User: The target is a family 43 glycosylhydrolase from Arenibacter, possibly a single domain of it.

Target sequence: MLLYKGTYYLTYCSIKSVRMVTSNDLIHWSKPKTILKTNKFDPESPSLIFYKNTFYLFVCAWEDDWDGTDIQGAYTHKAYVYNSNDLSDFGTDNEKEITVLNSHAPEIFQGEDGQWYISSVEWPYRGVSIDKLTWEVQR

Starting minibinder: GITDKDDDREYRLLIPDNPEGIIFIEQVADVAAEIYKKYGISDLFVLGAIIKSLASEADFSDDETIELIKKVSKELGEDKLLKLLA

The predicted pose of the binder on its target:
Amino acid sequence: MLLYKGTYYLTYCSIKSVRMVTSNDLIHWSKPKTILKTNKFDPESPSLIFYKNTFYLFVCAWEDDWDGTDIQGAYTHKAYVYNSNDLSDFGTDNEKEITVLNSHAPEIFQGEDGQWYISSVEWPYRGVSIDKLTWEVQR
Amino acid sequence: GITDKDDDREYRLLIPDNPEGIIFIEQVADVAAEIYKKYGISDLFVLGAIIKSLASEADFSDDETIELIKKVSKELGEDKLLKLLA
């Protein structure tokens, strides 16, 4: 959940989409808005971050043709990252994808030392890992 | 851009395999408290999400997950975590 300029932004996944609701008080929530359409995969575990005047959306995925019989390896260990200056529009599929990180269900945070970190769920039954996250200038 | 380093994971908790397949809530609570202190996490919503991920990997029931959050809150002296149970 992102707090930005006094508004809370909560992202969640639905069929072939990432959606967002907003609140000023954590009690009353807006109608849902689709912010990313994912025609090529089923999205999971979205995270939304604001950094240096840009919004970043992190999304995990699993295969479209998964029929529910795959007990293991249903999720990729990949977090797709999108950026936008408009919280309502992260595009469709890979239009605004900027990179792929080696993480599943990530949480992104800044520690007391100012260092950025990313968590990863090491599914199945392998716990949680934490890694350093580096912001690089695009050229 | 944004990058991570796969081979340089700074912290990794592995859920131990044991003969009974049981993970004790106190062990997970100690790890969650360690993560909070080591990284100086100021966003308790992020910490709450990590705790819920650990509970899920440990195959905790909803009641055990609530108990875990209560134990972490007590260990940290942070009643604010209890607000995440809403």
């Amino acid at each position: 959940m992102l707090l930005y300029k006094g508004t809370y932004y909560l992202t969640y996944c639905s069929i072939k989409s990432v959606r967002m609701v907003t609140s000023n008080d954590l009690i009353h929530w807006s109608k849902p808005k689709t912010i990313l359409k994912t025609n090529k995969f089923d999205p999971e575990s979205p995270s939304l971050i604001f950094y240096k005047n840009t919004f970043y959306l992190f999304v995990c995925a699993w295969e479209d043709d998964w029929d529910g019989t795959d007990i293991q390896g249903a999720y990729t260990h990949k977090a797709y990252v999108y950026n936008s200056n408009d919280l309502s529009d992260f595009g469709t599929d890979n239009e605004k994808e900027i990179t792929v990180l080696n993480s599943h269900a990530p949480e992104i945070f800044q520690g007391e030392d100012g260092q950025w970190y990313i968590s990863s769920v090491e599914w199945p039954y392998r716990g949680v890992s934490i890694d350093k996250l580096t912001w690089e200038v695009q050229r | 851009g944004i990058t991570d380093k796969d081979d340089d994971r700074e912290y990794r908790l592995l859920i131990p395999d044991n003969p009974e397949g049981i993970i004790f809530i106190e062990q997970v609570a100690d790890v969650a408290a360690e993560i909070y202190k080591k990284y100086g996490i100021s966003d308790l919503f992020v910490l709450g999400a990590i705790i819920k991920s650990l509970a899920s990997e440990a195959d905790f029931s909803d009641d055990e997950t609530i108990e875990l959050i209560k134990k972490v809150s007590k260990e940290l002296g942070e009643d604010k975590l209890l607000k995440l149970l809403a």

Reply: All structures here are predicted, and each edit's effect comes from comparing modelled interfaces rather than from measurement.

User: The first round is p.Asp4Leu. Binder Asp4, in strand 1, touches target Leu101 and hydrogen-bonds to Asn102's backbone, but sits near the like-charged Asp131.

Reply: Predicted affinity decreases, so the start remains the running best. The variant has no reliable placement, leaving the cause unclear.

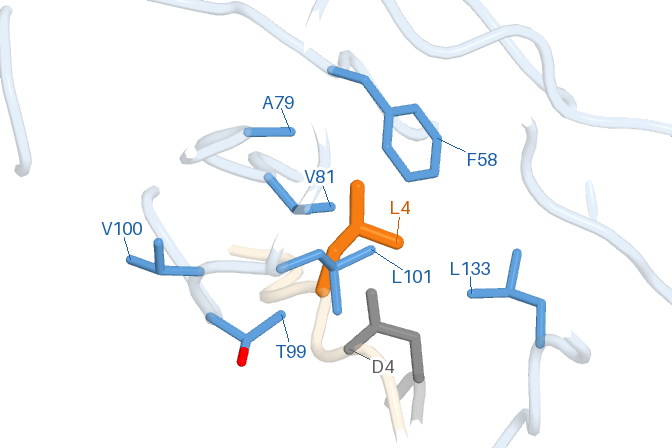
p.Asp4Leu overlaid on the earlier pose near target Phe58, Val81 and Leu101, with the old side chain gray, the new orange and target residues blue. Only one of the repeated predictions is pictured each time, with dashes for its possible hydrogen bonds; a bond that most other predictions lack is treated as absent in the text.

User: What about p.Leu14Val with p.Tyr39Trp? Leu14 rests on target Arg126, and Tyr39, in helix 1, on target Phe109, Tyr117 and Ile130.

Reply: The pair is predicted to be strongly deleterious. No dependable pose emerges; tryptophan may crowd that patch, but either edit could be responsible.

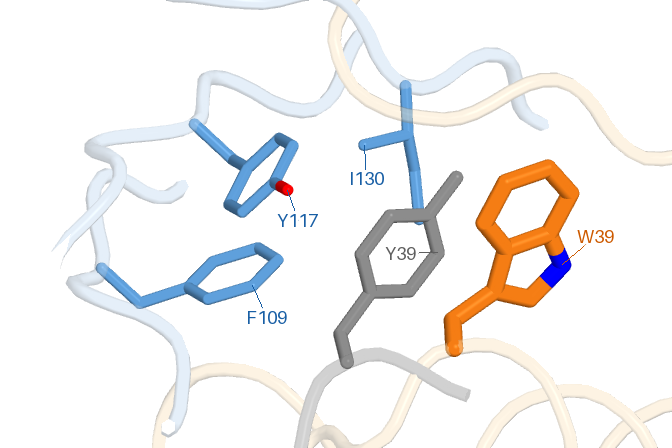
p.Tyr39Trp overlaid on the earlier pose beside target Phe109, Tyr117 and Ile130.

User: Next is p.Arg12Phe, in strand 2, where the arginine lies against target Ser129.

Reply: Predicted affinity increases greatly, making this the running best. Phe12 packs against target Ile130 and takes over Leu13's backbone pairing with target Val128. The strand apparently shifts, placing a nonpolar ring on a nonpolar surface.

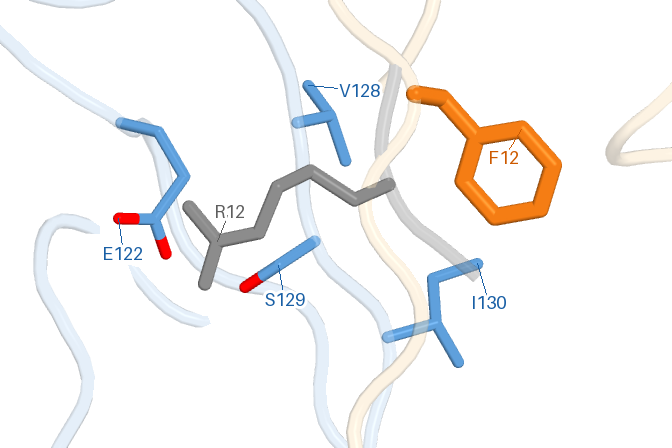
p.Arg12Phe with target Val128, Ser129 and Ile130.

User: And p.Ile35Met with p.Tyr39Leu? Ile35 grazes target Val128 and Ile130, while Tyr39 covers the target's Phe109 patch.

Reply: They come out far behind in the prediction, without a trustworthy pose. The patch may prefer an aromatic ring, though neither edit is isolated.

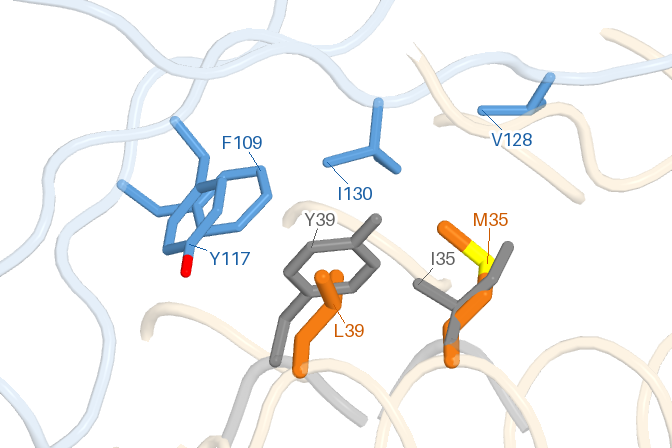
p.Tyr39Leu and p.Ile35Met near target Phe109, Tyr117, Val128 and Ile130.

User: Consider p.Arg9Gly, p.Phe12Leu, p.Leu13Ile and p.Tyr39Asn. Loop residue Arg9 forms salt bridges with target Glu122 and Asp131, Leu13 skims target Tyr125 to Gly127, and both rings touch target Ile130.

Reply: Predicted affinity decreases sharply, and the binder's placement is uncertain. Losing two rings and a charge partner together plausibly removes too much support.

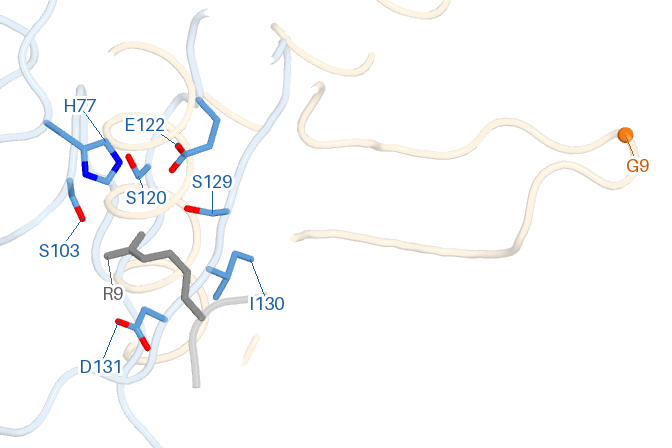
p.Arg9Gly overlaid on the earlier pose near target Glu122, Ser129 and Asp131.

User: How about p.Asp4Leu with p.Asp6Gln? Both aspartates hydrogen-bond to target Asn102 and sit near the negative Asp131.

Reply: The pair is predicted to be highly beneficial and becomes the running best. Strand 1 slides by two residues, so Leu4 fills the target pocket of Phe58, Val81, Leu101, Leu133 and Trp135, much of it previously occupied by Ile2. Gln6 hydrogen-bonds to target Ser103 and Asn102's backbone. Burying leucine and relieving charge repulsion probably both help. In round one, Leu4 had neither Gln6 nor Phe12, so context seems to matter.

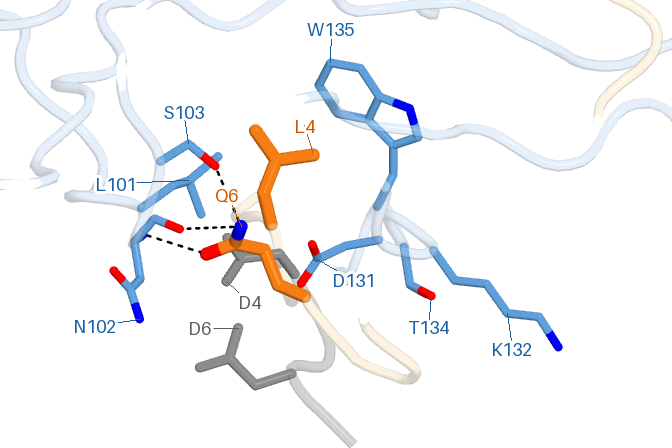
p.Asp4Leu and p.Asp6Gln, with the old binder overlaid on the new pose, near target Leu101, Asn102, Ser103 and Asp131.

User: Now p.Asp7Glu, p.Tyr39Phe, p.Glu78Ile and p.Lys83Leu. Asp7 pairs with target Lys132's backbone, Tyr39 covers the Phe109 patch, and the other two make no lasting target contact.

Reply: This set comes out ahead in the prediction and is carried forward. Glu7 and Phe39 keep their predecessors' contacts, Ile78 and Leu83 stay off the interface, and Leu4 also reaches target Thr99. Such small differences don't explain the gain.

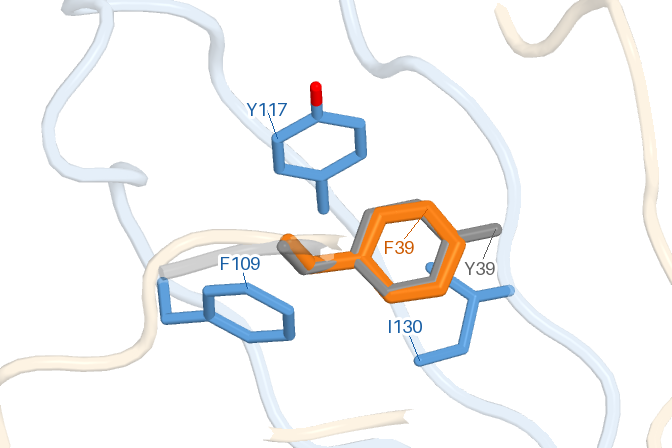
p.Tyr39Phe against target Phe109, Tyr117 and Ile130.

User: What of p.Arg9Gln, p.Phe12Ile, p.Ala49Arg and p.Glu57Asp? Arg9 bridges to target Asp131 and Phe12 touches target Ile130. In helix 2, Ala49 meets target Glu107, and Glu57 meets target Val121, Arg126 and Gly127.

Reply: A large decrease in affinity is predicted. Arg49 gains a salt bridge to target Glu107 and Asp57 reaches target Tyr125, but Gln9 has no charge to offer, and Ile12 loses target Val128 and Ile130. The losses presumably outweigh the additions.

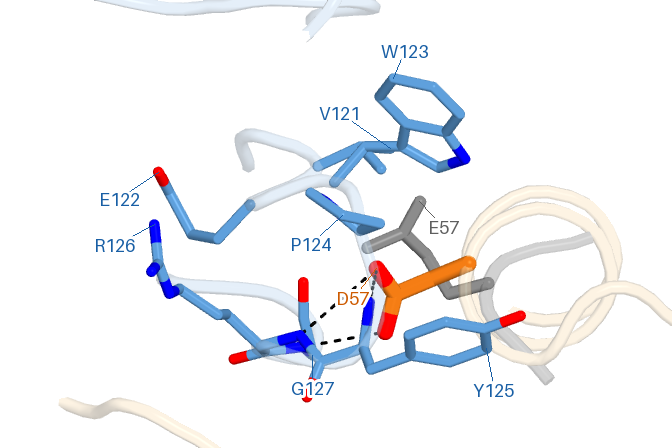
p.Glu57Asp near target Val121, Tyr125, Arg126 and Gly127.

User: And p.Leu54Trp alone? Leu54, in helix 2, sits on target Val128.

Reply: It is predicted to be severely deleterious. Trp54 touches target Gly127 as well as Val128, but Glu57 loses its hydrogen bonds to target Arg126 and Gly127. The bulky ring probably displaces this end of the helix.

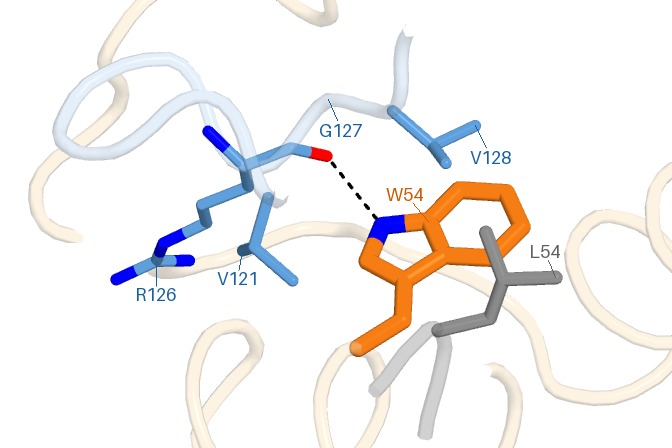
p.Leu54Trp beside target Gly127 and Val128.

User: Next come p.Leu4Val, p.Lys5Met, p.Glu7Asn and p.Phe12Val. Leu4 fills the pocket, while the others pair with the backbones of target Thr134, Lys132 and Val128, respectively.

Reply: The variant falls far behind in the prediction. Met5 and Asn7 keep their pairing, but Val4 misses target Thr99 and Leu101, and Val12 gives up target Val128 and Ile130 for Ser129. Valine may be too short at either position.

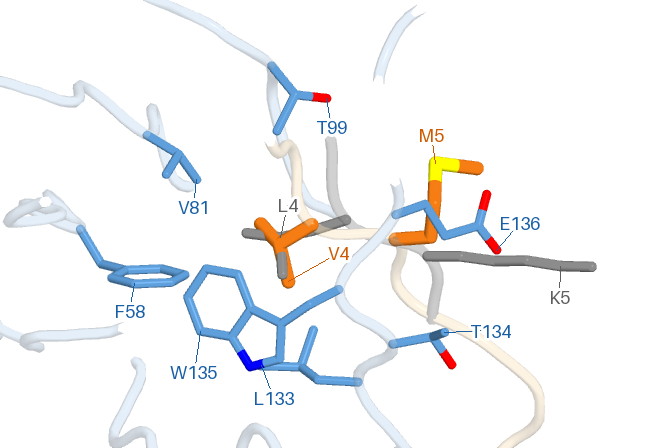
p.Leu4Val and p.Lys5Met near target Phe58, Val81, Trp135 and Glu136.

User: Take p.Gln6Arg, p.Phe39Tyr, p.Gly40Lys and p.Ala58Ser. Gln6 hydrogen-bonds to target Asn102 and Ser103, Phe39 covers the Phe109 patch, Gly40 pairs with target Glu112's backbone, and Ala58 brushes target Arg126.

Reply: Predicted affinity decreases steeply. Arg6 trades the Ser103 hydrogen bond for a salt bridge to target Asp131, Lys40 loses the backbone pairing, Ser58 loses contact, and Tyr39 packs as before. The new charge pair may not repay the lost bonds.

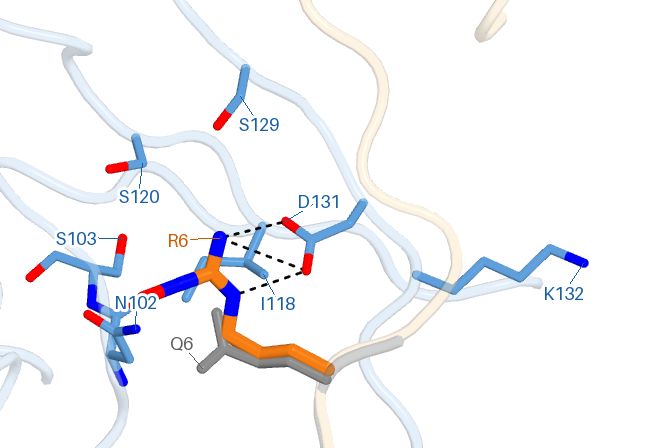
p.Gln6Arg among target Asn102, Ser103, Ile118 and Asp131.

User: What about p.Asp8Tyr and p.Ile50Tyr? Asp8 forms a salt bridge with target Lys132, and Ile50 touches target Glu107 and Ser119.

Reply: Together they are predicted to be very deleterious. Tyr8 lies on target Asp131 with no salt bridge, and Tyr50 moves to target Val128 and Ile130. Lost charge pairing or added bulk could be the cause.

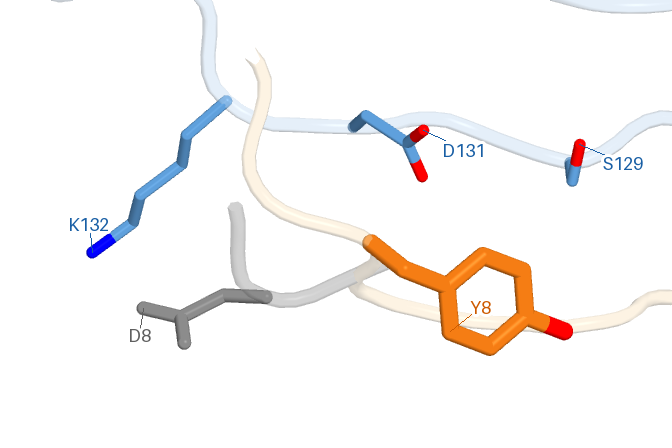
p.Asp8Tyr near target Asp131 and Lys132.

User: Then p.Ile2Leu, p.Leu4Ser, p.Asp8Glu and p.Arg9Asp? Ile2 touches target Trp135, Leu4 occupies the pocket, and Asp8 and Arg9 bridge to target Lys132 and Asp131.

Reply: The prediction puts them far behind. Leu2 moves toward target Tyr51, Ser4 keeps only target Leu133 and Trp135, and both salt bridges vanish. An underfilled pocket and an acid beside target Asp131 are likely costs.

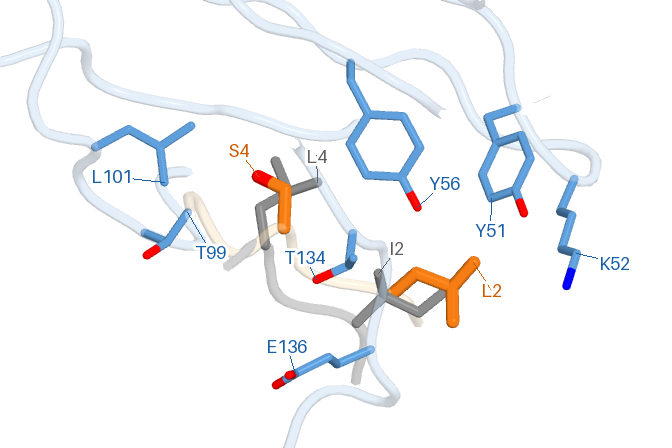
p.Leu4Ser and p.Ile2Leu near target Tyr51, Lys52, Tyr56 and Leu101.

User: How do p.Thr3Val, p.Ile23Ala, p.Ser42Asn and p.Ala58Lys fare? Thr3 contacts target Glu136 and Gln138, Ile23 and Ala58 graze target Arg126, and Ser42 grazes target Glu112.

Reply: Predicted affinity decreases greatly. Val3 and Asn42 keep the old contacts, while Ala23 and Lys58 have no stable ones. Ile50 and Glu57 lose packing, hinting that helix 2 shifts, but the contacts point to no particular edit.

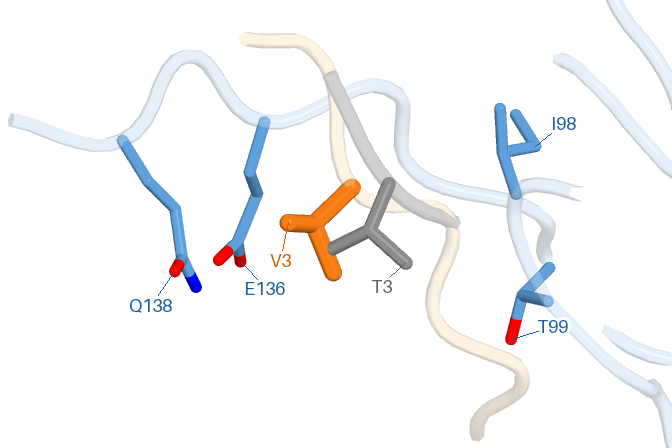
p.Thr3Val beside target Glu136 and Gln138.

User: And p.Leu4Gly alone, replacing the leucine in the target's Phe58 pocket?

Reply: The edit is predicted to be deleterious. Gly4 only skims target Leu101, Leu133 and Thr134. This isolates Leu4's contribution, which probably comes from filling the nonpolar pocket.

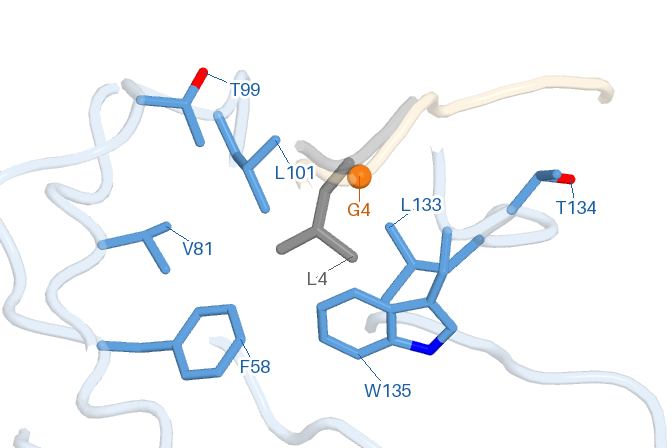
p.Leu4Gly at the pocket of target Phe58, Val81, Leu101, Leu133 and Trp135.

User: Consider p.Ile2Phe, p.Leu4Ile, p.Gly40Tyr and p.Phe45Leu. Ile2 touches target Trp135, Leu4 fills the pocket, Gly40 pairs with target Glu112, and Phe45 rests on target Met1.

Reply: They trail by a wide margin in the prediction. Phe2 spreads onto target Tyr51 and Lys52, and Ile4 keeps most pocket contacts. However, Tyr40 loses the backbone pairing and Leu45 switches to target Phe109. As in the Lys40 variant, the loop may miss glycine's conformational freedom.

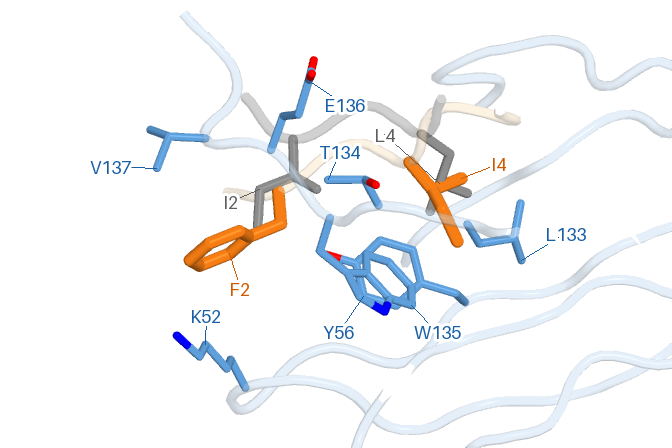
p.Leu4Ile and p.Ile2Phe near target Lys52, Tyr56, Leu133 and Trp135.

User: Next, p.Glu7Ser with p.Phe24Ser. Glu7 pairs with target Lys132's backbone, and Phe24 has no consistent target contact.

Reply: Affinity is predicted to decrease. Ser7 keeps the pairing and Ser24 stays off the interface, yet Gln6 and Arg9 lose hydrogen bonds to target Ser103 and Asn102. The effect may be indirect.

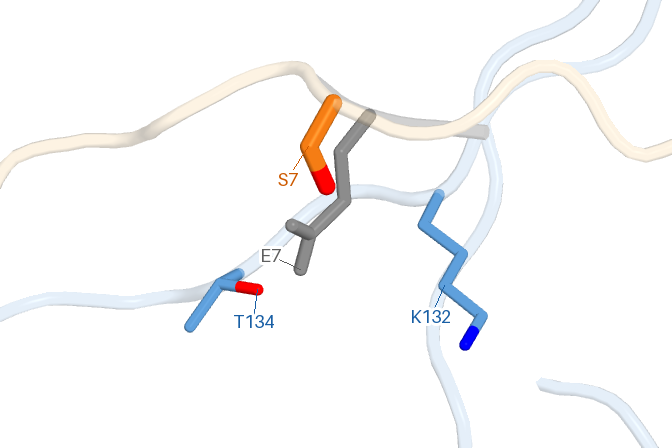
p.Glu7Ser beside target Lys132 and Thr134.

User: What about p.Leu4Asp, p.Glu7Asp, p.Phe39Tyr and p.Ile78Glu, all restoring starting residues? These positions currently hold the pocket, target Lys132's backbone, the Phe109 patch and nothing, respectively.

Reply: The reversions come out behind in the prediction. Strand 1 slides back, returning Asp4 near target Asp131 and leaving Asp7 unpaired; positions 39 and 78 behave as before. Since Gln6 remains, it seems unable to hold the shifted alignment alone.

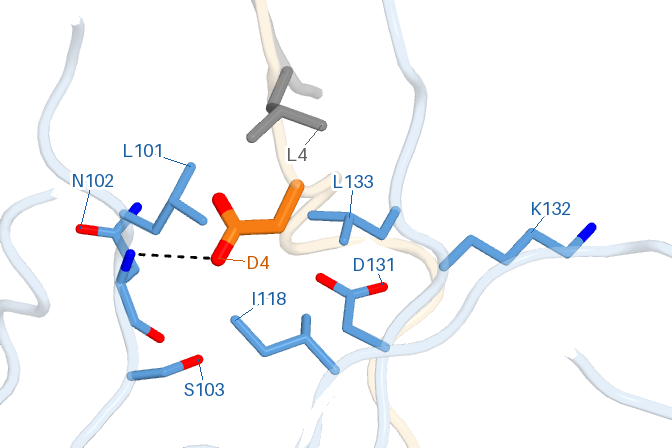
p.Leu4Asp, with the old binder overlaid on the new pose, near target Leu101, Asn102 and Asp131.

User: And p.Glu7Thr, p.Ile23Met, p.Phe45Tyr and p.Glu57Ile? Glu7 pairs with target Lys132, Ile23 brushes target Arg126, Phe45 touches target Met1, and Glu57 hydrogen-bonds to target Arg126 and Gly127.

Reply: The combination is predicted to be deleterious. Thr7 stays paired, Met23 loses contact, and Tyr45 turns toward target Phe109 and Glu112. Ile57 keeps the packing but loses the hydrogen bonds, which may contribute.

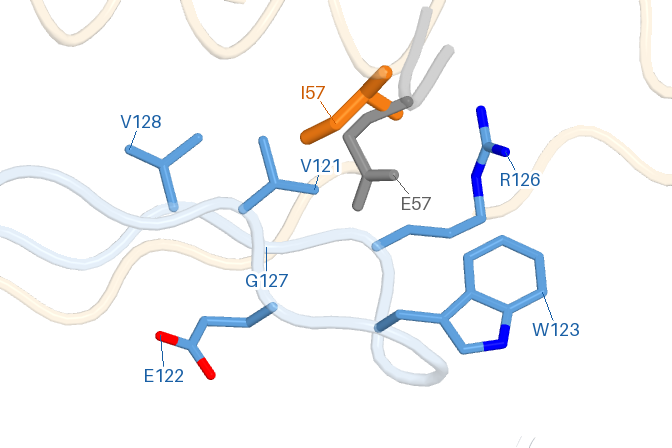
p.Glu57Ile against target Val121, Arg126 and Gly127.

User: Which design is best overall, and what does this target want?

Reply: The running best from round seven is far ahead of the start in the prediction. It carries p.Asp4Leu, p.Asp6Gln, p.Asp7Glu, p.Arg12Phe, p.Tyr39Phe, p.Glu78Ile and p.Lys83Leu.

Final sequence: GITLKQEDREYFLLIPDNPEGIIFIEQVADVAAEIYKKFGISDLFVLGAIIKSLASEADFSDDETIELIKKVSKELGIDKLLLLLA

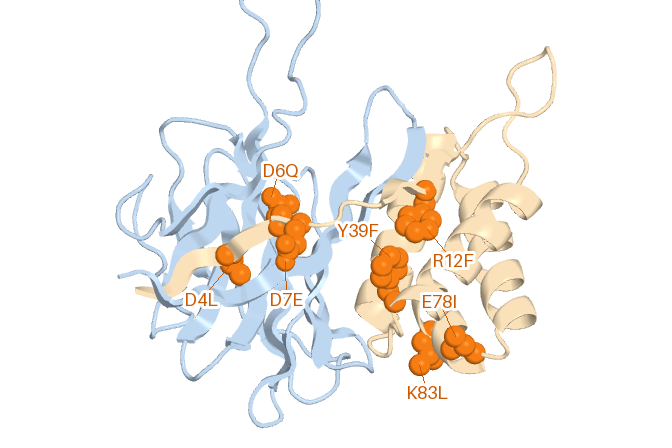
The whole final complex, with the target pale blue, the binder pale orange and side chains differing from the start as orange spheres.

The predictions favor binder strands that pair backbone to backbone along target Arg126 to Gln138, anchored by nonpolar side chains. Single edits give the clearest support: leucine at binder position 4 for the target's Phe58 pocket, phenylalanine at 12 against target Ile130, and leucine rather than tryptophan at 54 on target Val128.

Combined edits suggest the rest less firmly. The predictions favor phenylalanine or tyrosine at binder position 39 on target Phe109 and Tyr117, and neutral, polar glutamine at 6 beside target Asn102 and Ser103. They also favor binder Asp8 and Arg9 opposite target Lys132 and Asp131, Gly40 at target Glu112, and Glu57 hydrogen-bonding to target Arg126 and Gly127.

They disfavor acids facing target Asp131, smaller anchors at binder positions 4 and 12, extra bulk at 50 and 54, and new contacts gained at the expense of backbone pairing.